Biochemist: The target is bS20, a small ribosomal subunit protein from Myxococcia, and the binder is a nanobody.

Target sequence: MANHKSALKRNRQNIKRREANRVLRSGMRTQLKKAREEIQKGGADWKEGEVKAAVRSLAAMAQKGILKRTTASRRISRLMKAANAS

Starting nanobody: QVQLVETGGGLVQAGGSLRLSCAASGRSFSALYMAWFRQAPGTEREFVALISGNGATAYADSVKGRFVISRDNDKNMAYLQMNSLKSEDTAIYYCGAARFIVDAGIVPPSQIEYWGQGTQVTVSS

In silico complex, binder last:
């Protein structure tokens, strides 16, 4: 009884976590798209606007383990470099 | 800044349906997470539903299967279709928006950057 309830609870928590992570990844993709659009317009400031939001999102996803820290670092570096060159 | 205005609340009998609308003004609607929360008297504001800019959704367990969140990025609108309403769904419903969410399973109110004024939904038995 107790082991069956614990297994059901863990399964429900796993499903809920996967659904939540899917929403967070979807939101991150949108923010990356908006940041790239801002950079293409020129004059982007990585400390403000959509580039800042994308950097924060990448860092948060790395903190949660949804994105590898090395991947997040590389993407953040690329965004900041592109924003500075624009 | 983003301003949010909810409409569509009212009185409905149990088992009925209502559709709430949230009109957003301000910048970059498609970059925002949109959410619905609700608050019954004497309780804290509770998470109902979340939708990302690309349309990925999450729901509170209590409304899953009965409520559908959606958005129209061309019109800067978010919607909550509420079906099979129960008396326990009676609350003030708030539209919320945020550019940055870290917990999409149960979104705490502290993650919401912009709030509407709320619209009353009353479900009679």
């Amino acid at each position: 009884m107790a082991n069956h309830k614990s297994a059901l609870k863990r399964n429900r928590q796993n499903i809920k976590r996967r659904e939540a992570n899917r929403v967070l990844r979807s939101g991150m993709r949108t923010q990356l798209k908006k940041a790239r659009e801002e950079i293409q317009k020129g004059g982007a400031d990585w400390k403000e606007g959509e580039v800042k939001a994308a950097v924060r999102s990448l860092a948060a996803m790395a903190q949660k383990g949804i994105l590898k820290r090395t991947t997040a670092s590389r993407r953040i570096s690329r965004l900041m470099k592109a924003a500075n060159a624009s | 800044q983003v301003q949010l205005v909810e409409t569509g609340g009212g009185l409905v009998q149990a088992g009925g349906s209502l559709r709430l609308s949230c009109a957003a003004s301000g910048r970059s609607f498609s970059a925002l997470y949109m959410a619905w929360f609700r608050q019954a008297p004497g309780t804290e504001r509770e998470f109902v539903a979340l939708i990302s800019g690309n349309g990925a959704t999450a729901y509170a367990d209590s409304v899953k299967g009965r409520f559908v969140i959606s958005r129209d990025n061309d019109k800067n609108m978010a919607y909550l279709q509420m079906n099979s309403l129960k008396s326990e769904d009676t609350a003030i419903y708030y539209c919320g928006a945020a550019r940055f969410i870290v917990d999409a399973g149960i979104v705490p109110p502290s993650q919401i950057e912009y709030w509407g004024q709320g619209t009353q939904v009353t479900v009679s038995s």

Where do they meet?

Structural biologist: On a largely helical target surface, where nonpolar Ala20, Val23 and Leu24 lie among polar and charged residues. Numbering is sequential along each chain, with no antibody scheme. All structures and binding effects here come from computation, not measurement.

Biochemist: Is Y33K tolerated without loss of affinity?

Structural biologist: No, predicted affinity drops. Tyr33 in CDR1 rests against the target's Val23 and Gly27, while the lysine variant cannot be placed reliably. Glycine leaves room for a ring to lie flat, which a flexible, charged chain probably imitates poorly.

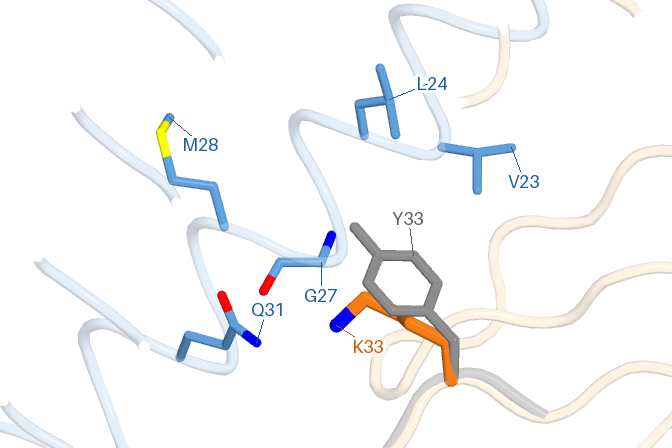
Y33K laid onto the earlier pose, with the old side chain gray, the new one orange, and target residues including Val23 and Gly27 blue. Dashes in these pictures mark polar contacts in a single prediction; the discussion ignores those that don't recur across predictions.

Biochemist: How does predicted affinity change with S52D and D103A?

Structural biologist: It falls. Ser52 in CDR2 hydrogen-bonds to target Ser26, and Asp103 in CDR3 grazes target Leu24 and Lys64. The variant has no dependable pose, so losing that bond is only a possible cause.

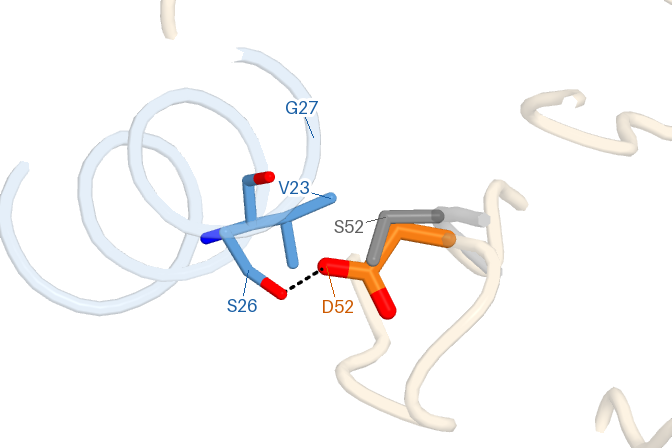
S52D beside target Val23, Ser26 and Gly27.

Biochemist: Can S52Q with I106E be regarded as beneficial?

Structural biologist: No, the pair is predicted to be detrimental. Glutamine may be too long for serine's place against target Ser26, while Ile106 in CDR3 only brushes target Lys16. The new contacts are uncertain.

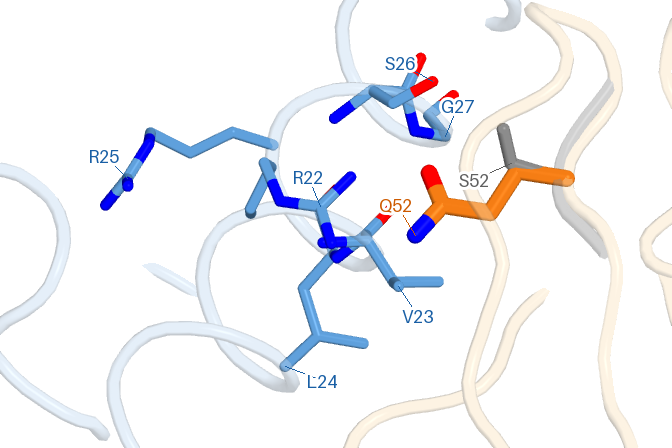
S52Q laid onto the earlier pose, near target Val23 and Ser26.

Biochemist: Would S52T with R99N compromise the binder's hold?

Structural biologist: Yes, a weaker hold is predicted, with no clear pose. Threonine keeps the hydroxyl but adds bulk. Arg99 in CDR3 makes a backbone hydrogen bond to target Gln31 and a salt bridge to target Glu50, a bridge that neutral asparagine cannot form.

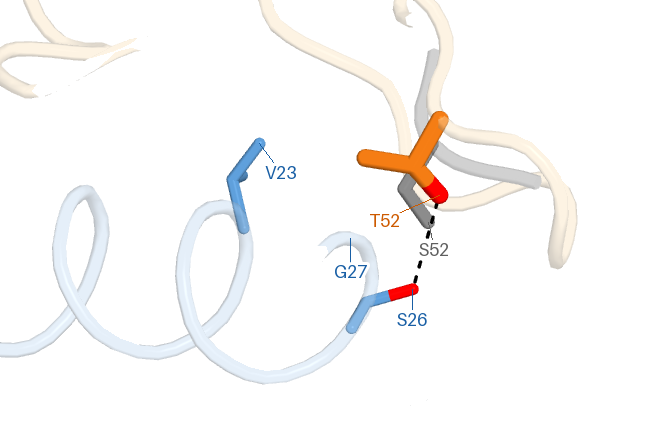
S52T beside target Val23, Ser26 and Gly27.

Biochemist: Is the variant with Y33N, R99S and A104V an improvement on the working design?

Structural biologist: No, it is a predicted step backward. It gives up the ring and the charge, and enlarges CDR3's Ala104, which nestles against target Ala20, Val23 and Leu24. No trustworthy pose emerges, and any of the three could be responsible.

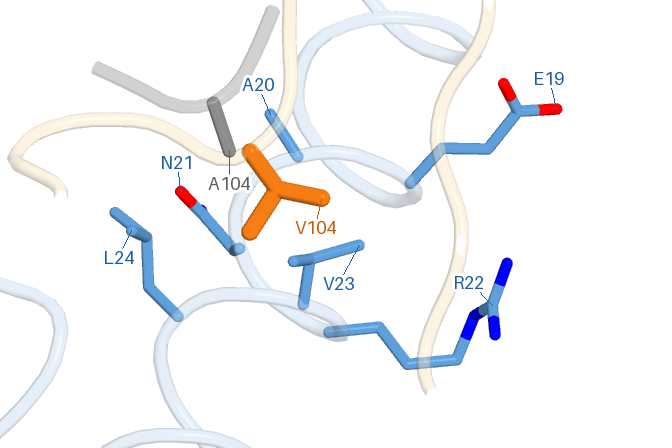
A104V laid onto the earlier pose, near target Ala20, Val23 and Leu24.

Biochemist: Is Y33V tolerated?

Structural biologist: No, computed affinity declines and the placement is unclear. Valine is nonpolar but short, so covering target Val23 and Gly27 seems to take more than hydrophobicity.

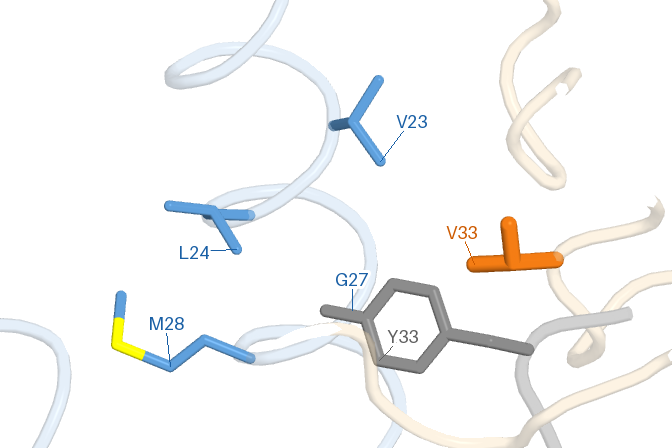
Y33V beside target Val23, Leu24, Gly27 and Met28.

Biochemist: Describe the change in predicted affinity from S52G, T57N and G105R.

Structural biologist: It goes down. Glycine removes the hydroxyl that bonds to target Ser26. The binder's Thr57 lightly touches target Arg22 and Val23, and its Gly105 skims target Lys16 and Ala20. Arginine there might meet repulsion, but the new geometry is unresolved.

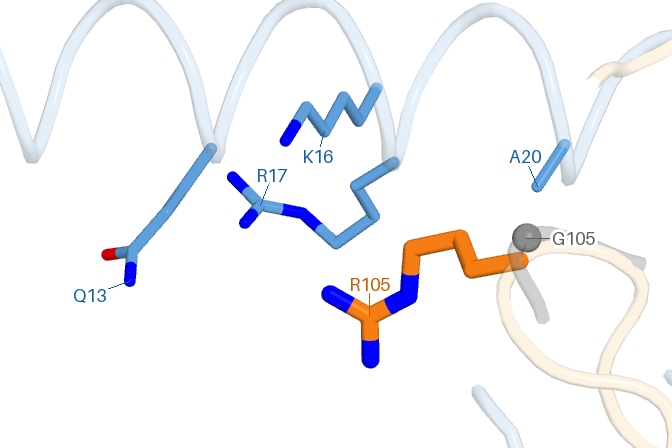
G105R near target Gln13, Lys16, Arg17 and Ala20.

Biochemist: Does Y33I with I106L benefit engagement of the target?

Structural biologist: No, it is modelled as detrimental, without a settled pose. Isoleucine may not replace the ring's broad contact with target Val23 and Gly27, although the mutation near target Lys16 could also contribute.

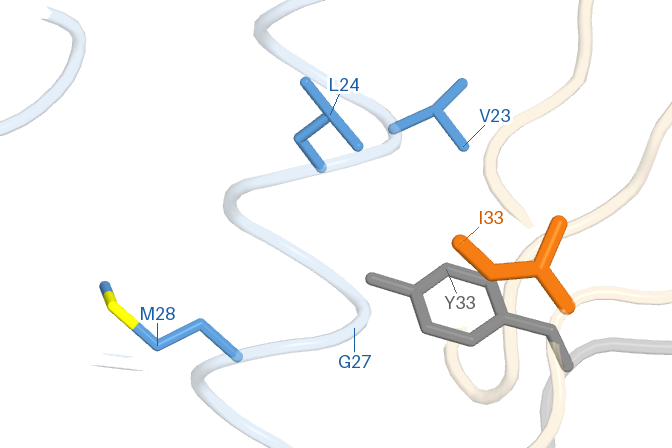
Y33I beside target Val23, Leu24, Gly27 and Met28.

Biochemist: Would Y33R, A56S and G105S loosen the hold?

Structural biologist: Yes, that is the prediction. The binder's Tyr33 and Ala56 both lean on target Val23, which probably suits polar replacements less well. Where the new side chains sit, including Ser105, remains uncertain.

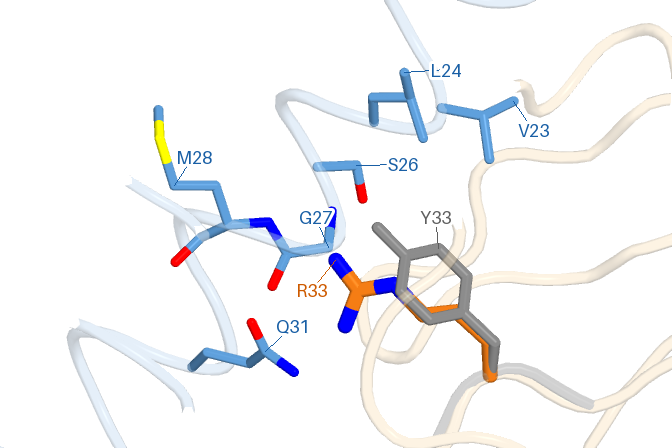
Y33R laid onto the earlier pose, near target Val23 and Gly27.

Biochemist: Does S28A with F100V improve on the working design, still the starting sequence?

Structural biologist: Yes, it is a predicted improvement, and both mutations carry forward. In CDR1, Ser28's hydrogen bond to target Glu50 dwindles to a light touch. In CDR3, valine keeps phenylalanine's packing against target Arg56 and Ser57, but not Ala60. Binder Ser30 gains a hydrogen bond to target Lys34, and binder Arg99 trades its backbone bond to target Gln31 for packing against target Ala53. Smaller side chains may let the loops resettle, though neither mutation is isolated.

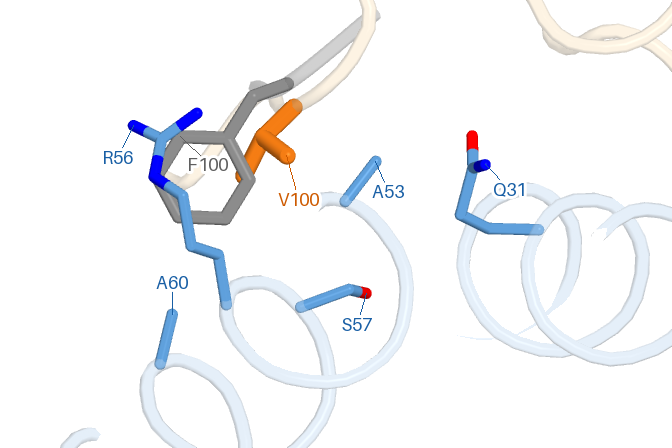
F100V beside target Arg56, Ser57 and Ala60.

Biochemist: Is V100S tolerated without loss of affinity?

Structural biologist: No, the predicted loss is large, and no reliable pose remains. Small, polar serine probably cannot reproduce valine's packing against target Arg56 and Ser57.

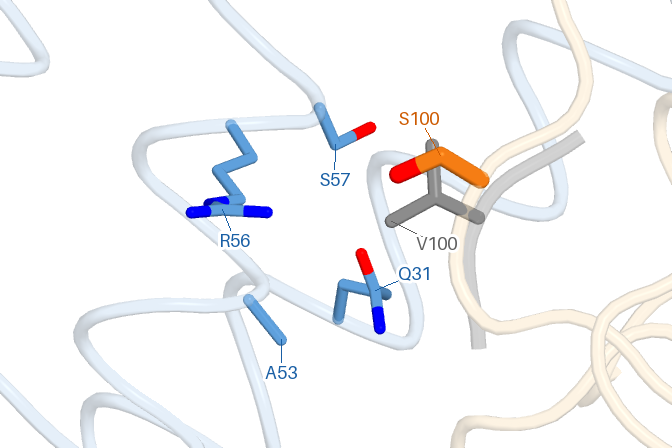
V100S beside target Arg56 and Ser57.

Biochemist: What happens to predicted affinity with G53N, R99L and V102K?

Structural biologist: It falls sharply. In the working design, Gly53 grazes target Thr30 and Arg99 rests on target Ala53, while Val102 contacts target Ala60 and bonds through its backbone to target Lys64. A new lysine might repel that one, but the variant's contacts cannot be assigned.

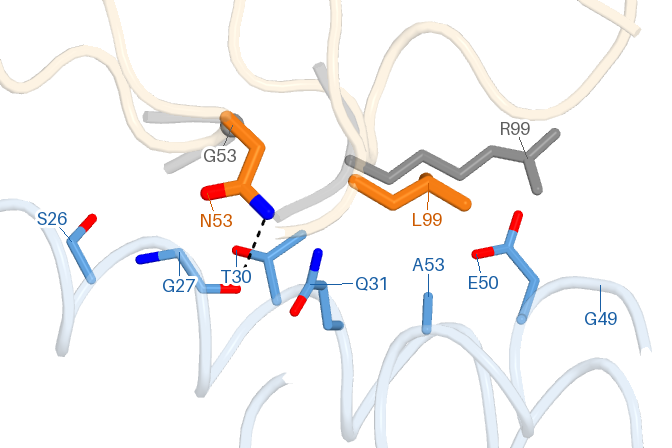
R99L and G53N near target Thr30, Glu50 and Ala53.

Biochemist: Can Y33I with R99H be considered beneficial?

Structural biologist: No, it is predicted to be strongly detrimental. It replaces both the ring over target Val23 and Gly27 and the long chain against target Ala53, and no convincing pose results. That fits a need for tyrosine without clearing histidine of blame.

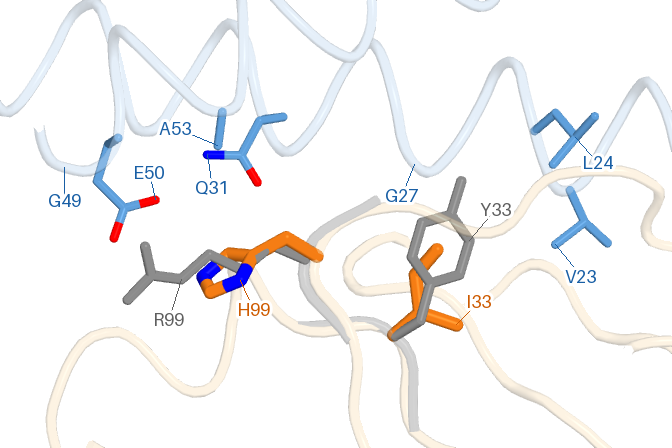
R99H and Y33I laid onto the earlier pose, near target Val23, Gly27 and Ala53.

Biochemist: Would D103E compromise the hold?

Structural biologist: Unlikely; the hold is expected to tighten. Aspartate only brushes target Leu24 and Lys64, whereas glutamate forms a salt bridge with that lysine. The extra methylene apparently brings the same charge within reach. D103E joins the working design.

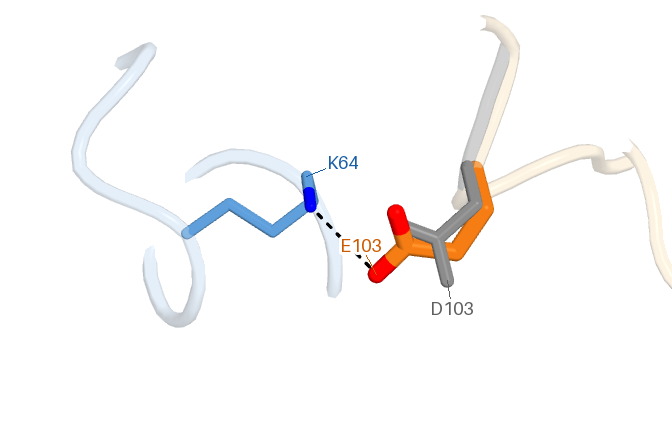
D103E beside target Lys64.

Biochemist: Is N54G an improvement on that design?

Structural biologist: Yes, a predicted one, and it is kept. Asn54 in CDR2 hydrogen-bonds to target Thr30, and glycine does so through its backbone. Its conformational freedom may let the loop make that bond with less strain.

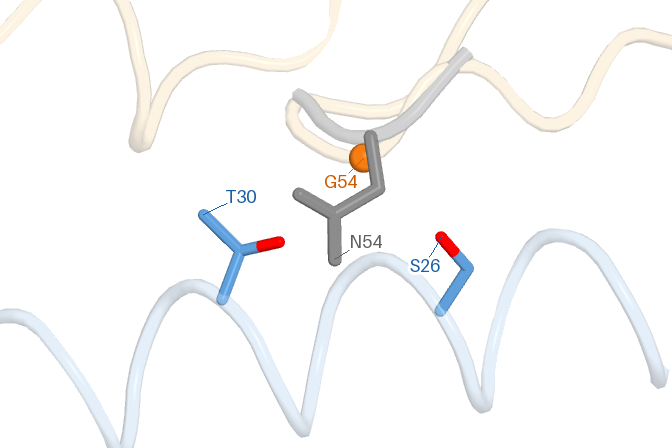
N54G beside target Ser26 and Thr30.

Biochemist: Are A58Y and R99L tolerated together?

Structural biologist: No, computed affinity drops steeply, leaving the pose undetermined. Ala58 in CDR2 just reaches target Val23, and tyrosine may crowd that spot. Binder Arg99 here contacts target Ala53 and forms a salt bridge with target Glu50, which leucine cannot preserve.

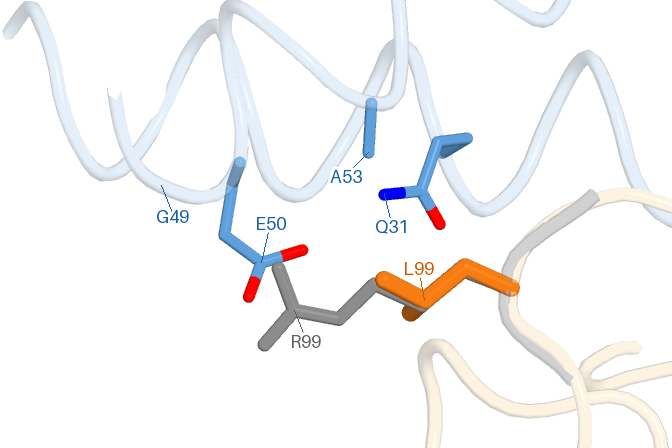
R99L laid onto the earlier pose, near target Glu50 and Ala53.

Biochemist: Describe the change in predicted affinity from E103S.

Structural biologist: It falls a long way. The salt bridge to target Lys64 disappears, and serine merely grazes target Leu24. Taken with aspartate, this suggests that both charge and reach matter, so Glu103 stays.

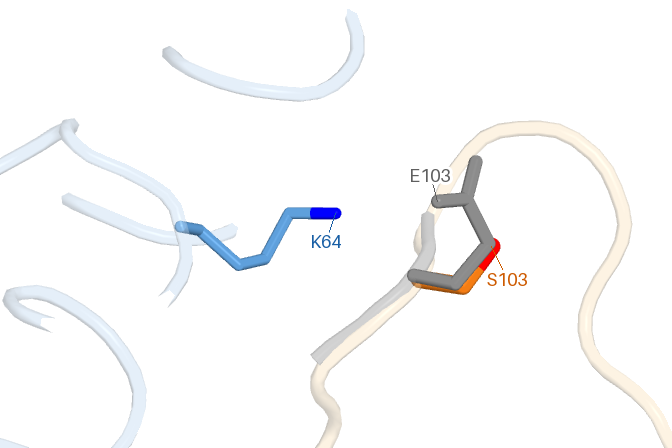
E103S beside target Lys64.

Biochemist: Can R99L, V107T and P108K be regarded as beneficial?

Structural biologist: Yes, they are predicted to help, and all three are kept. The pose shifts. Leu99 gives up arginine's contacts with target Glu50 and Ala53, instead lying against target Arg56 and Ser57 and bonding through its backbone to target Gln31. Two CDR3 positions that lacked steady contact now reach the target: Thr107 rests on its Ile15, and Lys108 skims its Asn11.

Elsewhere, binder Arg27 meets target Glu48, binder Ser30 hydrogen-bonds to target Glu50, and binder Ala31 exchanges packing against target Lys34 for a backbone bond to target Gln31. Binder Val100 leaves target Arg56, and binder Val102 loses its backbone bond to target Lys64. R99L also occurs in two much poorer variants, so the credit belongs to the combination.

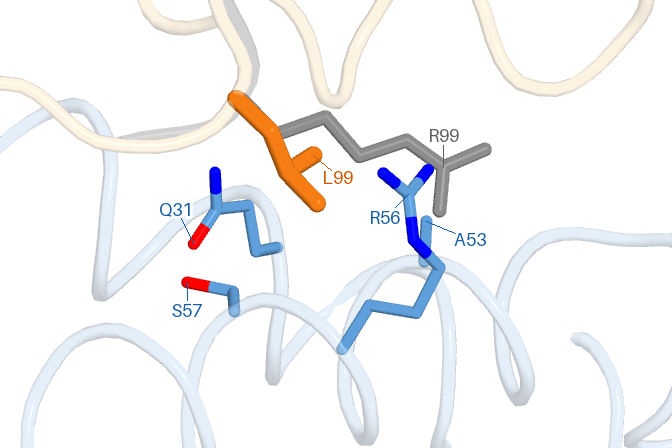
R99L with the old binder laid onto the new pose, near target Gln31, Arg56 and Ser57.

Biochemist: Which design is best overall?

Structural biologist: The one carrying S28A, N54G, R99L, F100V, D103E, V107T and P108K. It is predicted to be far better than the start, and its interface is modelled with confidence.

Final sequence: QVQLVETGGGLVQAGGSLRLSCAASGRAFSALYMAWFRQAPGTEREFVALISGGGATAYADSVKGRFVISRDNDKNMAYLQMNSLKSEDTAIYYCGAALVIVEAGITKPSQIEYWGQGTQVTVSS

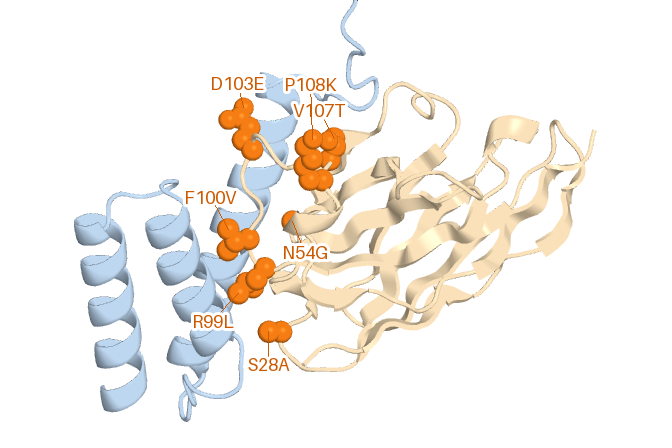
The final complex, with the target pale blue, the binder pale orange and the side chains that differ from the start as orange spheres.

Biochemist: What does this target want from a binder?

Structural biologist: The predictions favor nonpolar cover for target Val23 and Leu24, supplied by the binder's Tyr33, Leu50, Ala56, Ile101 and Ile106. Tyr33 also hydrogen-bonds to the backbone of target Leu24 in the final model. In CDR2 they favor small residues, with Ser52 bonding to target Ser26 and Gly54 to target Thr30, although Ser52 is never mutated alone.

In CDR3 they favor compact, nonpolar Val100, which ends up against target Ser57, Ala60, Met61 and Lys64, and a long acidic side chain at 103. Glu103 pairs with target Arg17 in the final pose, so its partner appears to depend on how the binder sits. Leu99 is favored in the company of Thr107 and Lys108.

They argue against replacing the binder's Tyr33 or putting serine at 100 or 103. More tentatively, since the evidence comes from combined mutations, they discourage changing Ser52, adding bulk at 58 or 104, and placing positive charge at 102 or 105.